Side-chain substitutions in a minibinder against nuclear transport factor 2

The target is nuclear transport factor 2 from Hydroidolina: MDLQTAEAVAIAFCNHYYGMFDTDRSSLASLFYESSLMKFEGDTKIGVEAIMKKLLELPFKVVKHIPTTVDGQPTIDNGVLITVNGQLKTDDDPPHAFSEMFHLKNSGGGWIILNNAFRLSIHNS

The starting minibinder is: SKKERKKRKKKMKKKVRKMFEQGLEVLSKQFGMEYDELYDEFHEEFEEALEEFAEEIKDEFAGNFNFQFMLHVAMMLLLKKKVKKLKKARQ

Folding the sequences together gives this model.
Amino acid sequence: MDLQTAEAVAIAFCNHYYGMFDTDRSSLASLFYESSLMKFEGDTKIGVEAIMKKLLELPFKVVKHIPTTVDGQPTIDNGVLITVNGQLKTDDDPPHAFSEMFHLKNSGGGWIILNNAFRLSIHNS
Amino acid sequence: SKKERKKRKKKMKKKVRKMFEQGLEVLSKQFGMEYDELYDEFHEEFEEALEEFAEEIKDEFAGNFNFQFMLHVAMMLLLKKKVKKLKKARQ
Repeated sequence: MDLQTAEAVAIAFCNHYYGMFDTDRSSLASLFYESSLMKFEGDTKIGVEAIMKKLLELPFKVVKHIPTTVDGQPTIDNGVLITVNGQLKTDDDPPHAFSEMFHLKNSGGGWIILNNAFRLSIHNS
Repeated sequence: SKKERKKRKKKMKKKVRKMFEQGLEVLSKQFGMEYDELYDEFHEEFEEALEEFAEEIKDEFAGNFNFQFMLHVAMMLLLKKKVKKLKKARQ
């Protein structure tokens, strides 16, 4: 996969992923598979059930992801590595900076997330 | 029903317009060109193509993440080629 295609994949994926997350995150289950791995603020979740349980238990009613930078690059396994920085707004809380990573692969029938990592960006002051 | 089909077509067009607009925003920054300039250049051609696309699309668009995602990728790649050509023509 060439660089231009990986860049386009990263931008389009984040648009659709965060759109689904922010409107109905239960619909994200189809993007993960049995050995998908998510690190969420250091907690490791493996597989669709554990990952979806984590996402559905998050303690907010309203969420909005606001990506400010989206970078994509091809991987040796013919996938895409995506890195995102942006702002996360939940309920009436002040926005917080976040960083997120996705490793995507096309698995014949569609795109799946092999790996994901998410962190709030908290500075030491 | 005919009313439901018209409603799905309108919702589909709205989503595809968002892809177009987001594509132009990205390319405006990447090529250092004004968003409104790119919009004015390509909007009419896009709307004509969208009407043709909407007439040919079956019910497969709605609720199909992979189809929408890949359409978005294809649109961005096509727009990038057109913006690159436009920038060269203005040298």

All structures and binding effects described here are computed predictions, not experimental findings.

Upon V73→A, the complex with the target is predicted to form less readily. V73, in the binder's third helix, rests against target A8 and V9, whereas the alanine mutant cannot be placed reliably. Such small target side chains probably need a partner large enough to reach them. The starting design remains the parent sequence, the best so far and the basis for the next mutant.

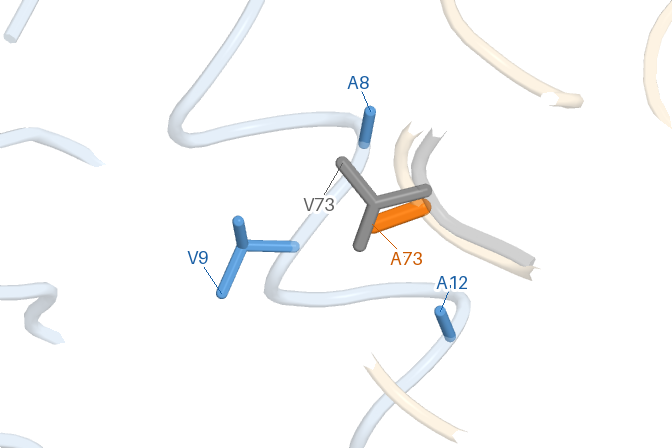
V73→A beside target A8, V9 and A12, with the old side chain in gray, the new one in orange and target residues in blue. These views use one predicted model apiece and draw its polar contacts as dashes; the text counts only contacts that most of the models share.

Introduced into the binder, F69→V gives a predicted affinity that is greatly improved. One turn earlier in the same helix, F69 lies against target V9, A12, F13 and W111, while valine meets F13 and H16. Binder M19 gains contact with target H16, and binder M70 loses target W111. The smaller side chain may let the helix settle more comfortably while keeping the site nonpolar. This mutant becomes the parent sequence.

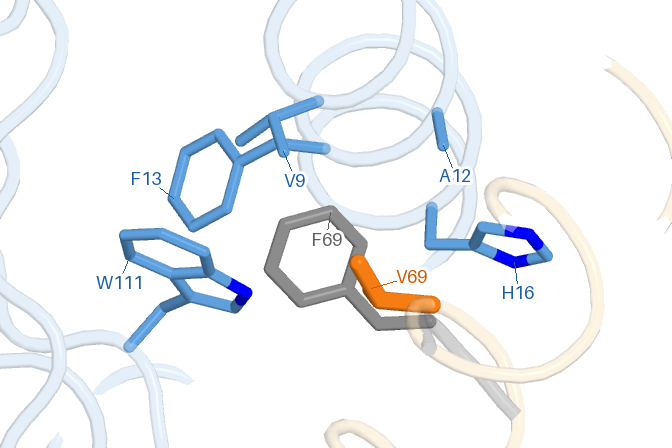
F69→V with target V9, A12, F13, H16 and W111.

The L77→S mutation severely compromises predicted affinity for the target. L77, also in the third helix, covers target Q4 and A8, and with serine the model finds no dependable binding arrangement. A short, polar side chain presumably cannot replace this nonpolar cover, and leucine stays.

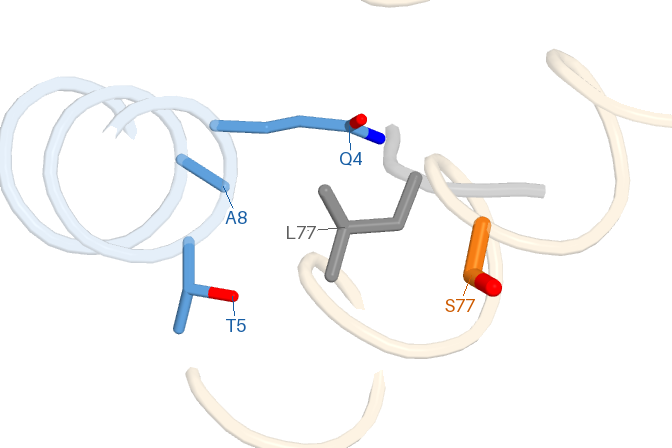
L77→S with target Q4, T5 and A8.

Where Q22→V is made, the binder's computed affinity is essentially preserved. Glutamine in the first helix hydrogen-bonds to target N15, whereas valine only grazes I11 and N15. The bond seems to contribute little, as is common where water can serve as an alternative partner. The parent sequence is unchanged.

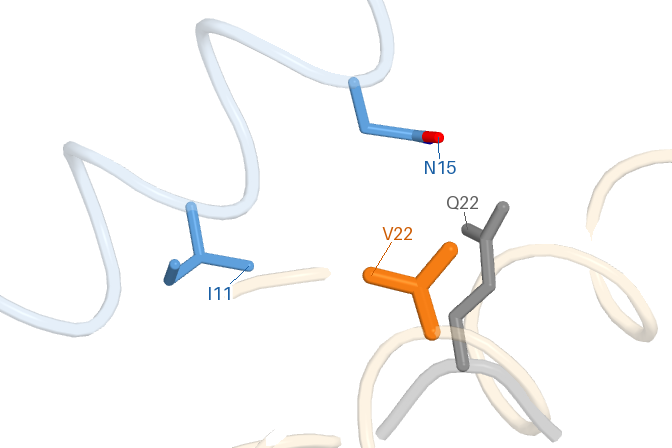
Q22→V with target I11 and N15.

Upon F65→D, the modelled complex forms far less readily. The ring of F65, in the third helix, nestles among target F13, H16, Y17, M20 and L31, and the aspartate mutant has no credible placement. Burying a charge among these largely aromatic and aliphatic residues would be costly, and the ring's broad surface is lost too. Phenylalanine is retained.

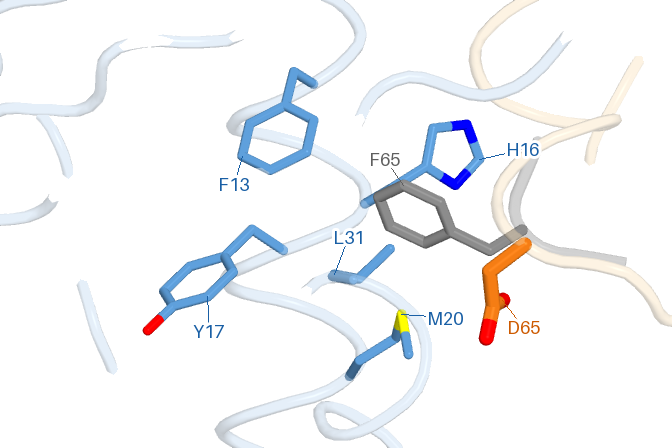
F65→D with target F13, H16, Y17, M20 and L31.

Introduced into the third helix, Q68→F lowers the expected affinity. Both glutamine and phenylalanine merely brush target H16, so the contacts do not explain the decline. The substitution is dropped.

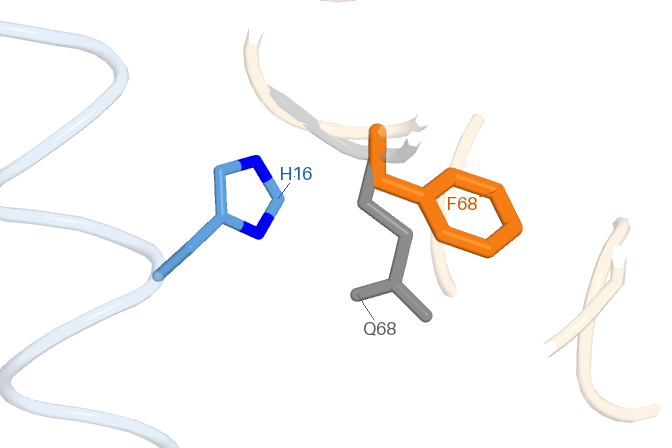
Q68→F with target H16.

The K84→Y mutation leaves predicted affinity about where it was. Toward the end of the third helix, lysine skims target Q4, and tyrosine makes no persistent contact. Although binder V69 picks up target W111, there is no net benefit. Position 84 appears peripheral, and the parent sequence keeps its lysine.

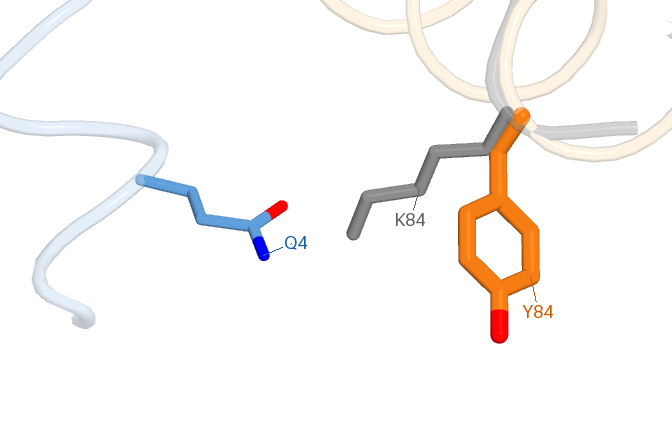
K84→Y with target Q4.

Where N66→F is made, modelled affinity falls steeply. From the third helix, N66 lies against G110 in a target strand and hydrogen-bonds to the backbone of W111. The phenylalanine mutant yields no trustworthy complex. Its ring cannot supply that bond and may be too bulky so close to the backbone, and it is not carried forward.

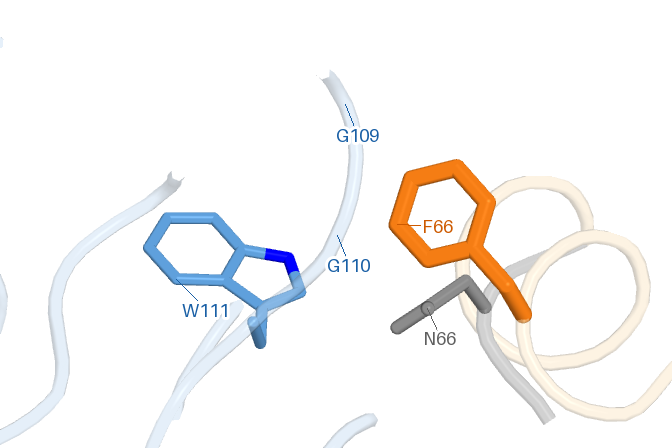
N66→F, laid onto the earlier design's pose, with target G109, G110 and W111.

Upon L77→F, the complex is expected to form much less readily. The ring keeps leucine's contact with target Q4 but meets T5 in place of A8. Binder Q68 and V69 gain contact with target H16 and A12, respectively, while binder H72 no longer rests on H16. Taken with the serine mutant, this suggests that the site depends on shape as well as hydrophobicity. Leucine again stays.

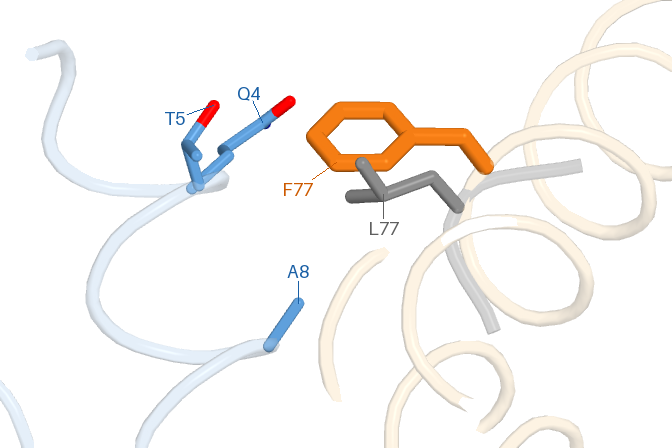
L77→F with target Q4, T5 and A8.

Introduced into the binder, K80→Y gives a computed affinity that is improved. In the parent sequence, this third-helix lysine has only glancing contact with target Q4 and E7. Tyrosine settles against Q4, and binder Q30 gains a hydrogen bond to the same residue, while binder M19 loses target H16. Firmer engagement of Q4 plausibly accounts for the gain. The mutant, which also carries V69, becomes the parent sequence.

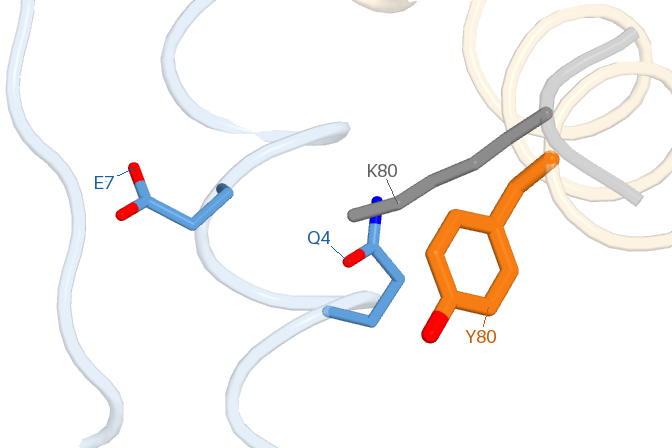
K80→Y with target Q4 and E7.

The Y80→H mutation largely spares predicted affinity for the target. Histidine lies against target Q4, as tyrosine does, and adds a hydrogen bond to it. The smaller, more polar ring seems to serve equally well, but with no clear advantage, Y80 is kept.

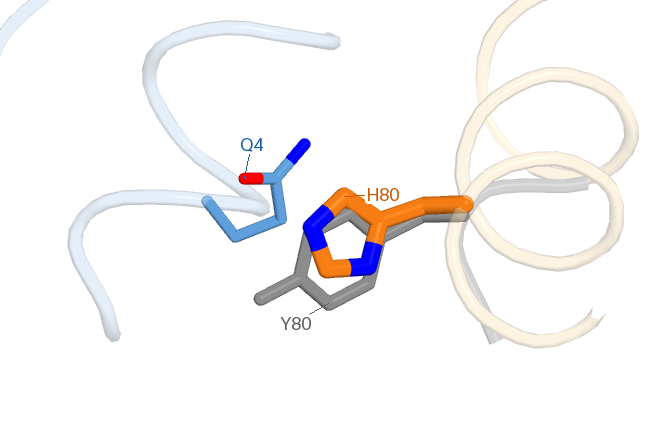
Y80→H with target Q4.

Where N66→Q is made, the binder's predicted affinity climbs. Glutamine preserves the contact with target G110 and the hydrogen bond to the W111 backbone, and now also rests against W111. Unlike phenylalanine, it retains the amide, and its extra methylene probably provides the reach for a closer fit. Q66 joins V69 and Y80 in the new parent sequence.

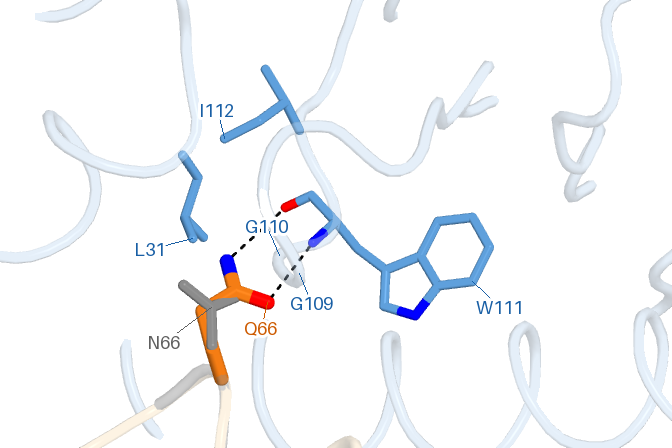
N66→Q with target L31, G109, G110, W111 and I112.

Upon Y80→D, the modelled complex forms about as readily. Aspartate trades the ring's contact with target Q4 for a hydrogen bond, while binder Q30 loses its own bond to Q4. Tyrosine, histidine and aspartate all engage this glutamine, which lysine scarcely does, so that engagement may matter more than an aromatic ring. The parent sequence retains tyrosine.

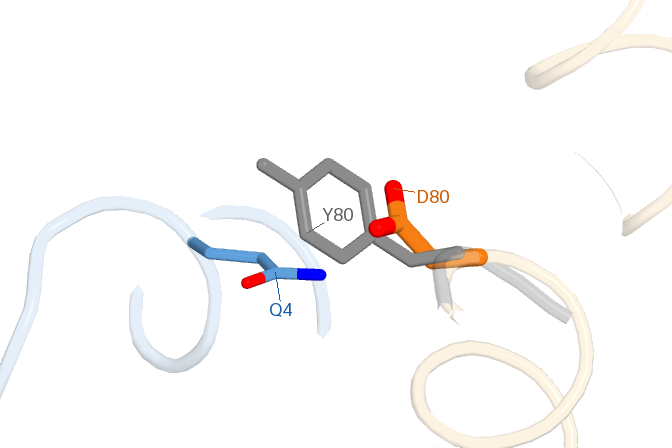
Y80→D with target Q4.

Introduced into the current parent sequence, L77→R compromises the expected affinity. Leucine here spans target Q4, T5 and A8. Arginine touches and hydrogen-bonds to T5 but gives up Q4 and A8, and the bond from binder Q30 to Q4 disappears. The new polar contact apparently cannot repay these losses. Like phenylalanine, arginine misses A8, and it too is set aside.

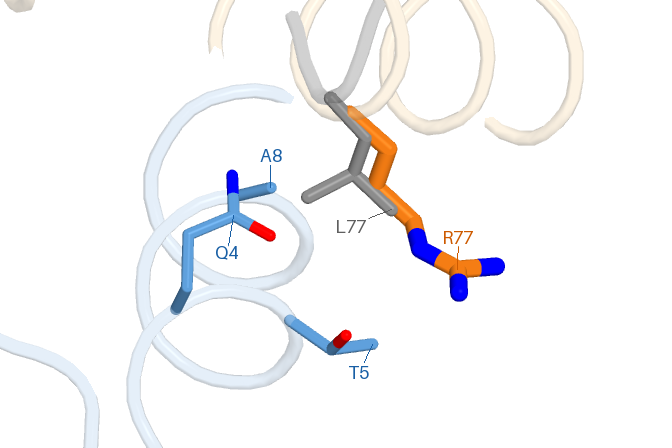
L77→R with target Q4, T5 and A8.

The H43→S mutation has little effect on computed affinity. Position 43 lies in the binder's second helix, where neither side chain makes lasting contact with the target. A neutral result is consistent with that location, and histidine remains.

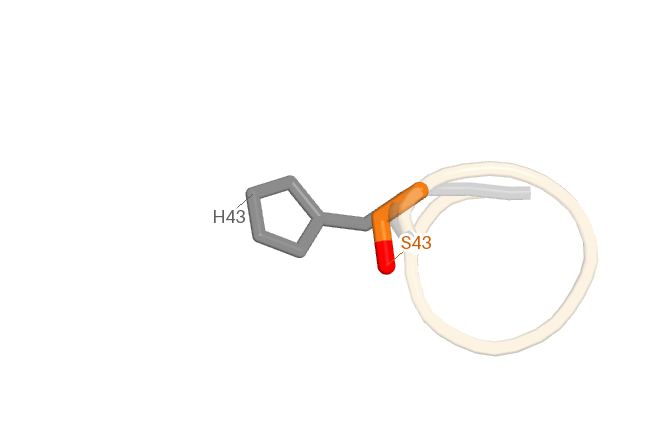
H43→S, with no target residue close enough to be drawn.

Where V69→N is made, predicted affinity drops sharply. Valine sits against target F13 and H16. Asparagine leaves F13, touches H16 and L31, and hydrogen-bonds to H16 and S30 as the binder shifts on the target. Binder F65 exchanges target F13 for S27, binder V26 moves from target I11 to N15, and binder Q30 trades its bond to target Q4 for contact with I11. The amide's need for polar partners may draw the helix from its nonpolar seat. Of the residues tried here, only valine is both compact and hydrophobic, and it is kept.

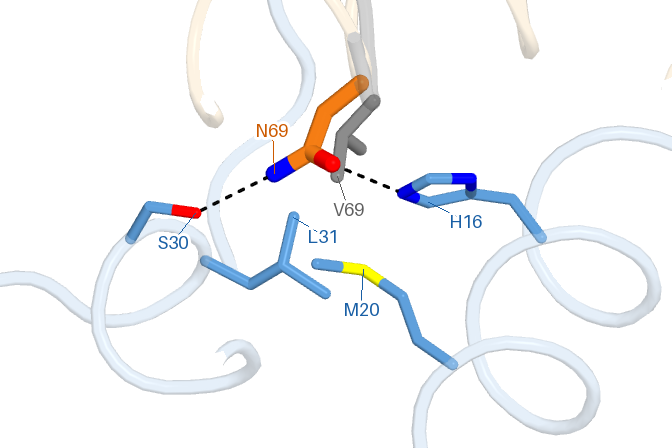
V69→N, with the old binder laid onto the new pose, beside target H16, M20, S30 and L31.

The best design overall carries N66→Q + F69→V + K80→Y. It is predicted to bind far better than the starting design, and its interface is modelled with confidence.

Its sequence is: SKKERKKRKKKMKKKVRKMFEQGLEVLSKQFGMEYDELYDEFHEEFEEALEEFAEEIKDEFAGNFQFQVMLHVAMMLLLYKKVKKLKKARQ

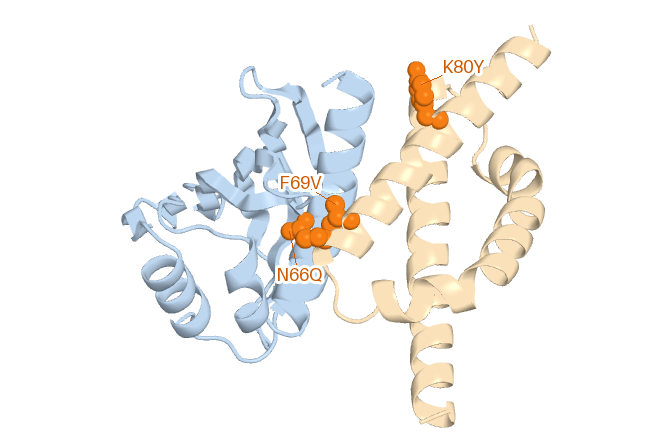
The whole final complex, with the target in pale blue, the binder in pale orange and the side chains that differ from the start as orange spheres.

For this target, the predictions favor a binder whose third helix presents well-fitted nonpolar side chains to the target's helical face. They favor phenylalanine at binder position 65, among target F13, H16, Y17, M20 and L31; a compact valine at 69, against F13 and H16; valine at 73, over A8 and V9; and leucine at 77, across Q4, T5 and A8. Binder H72, bonded to target H16, and binder V26 and M76, against target I11, also line the interface, although their requirements are untested.

Around this core, the predictions favor an amide at binder position 66, preferably glutamine, to bond with the target's W111 backbone. At 80 they favor a residue that engages target Q4, with tyrosine, histidine and aspartate faring similarly. Binder positions 22, 43 and 84 tolerate the substitutions tried. The choices to avoid are phenylalanine at 66, 68, 69 or 77, a side chain as small as alanine at 73, and polar or charged residues at 65, 69 or 77, even when they bring new hydrogen bonds.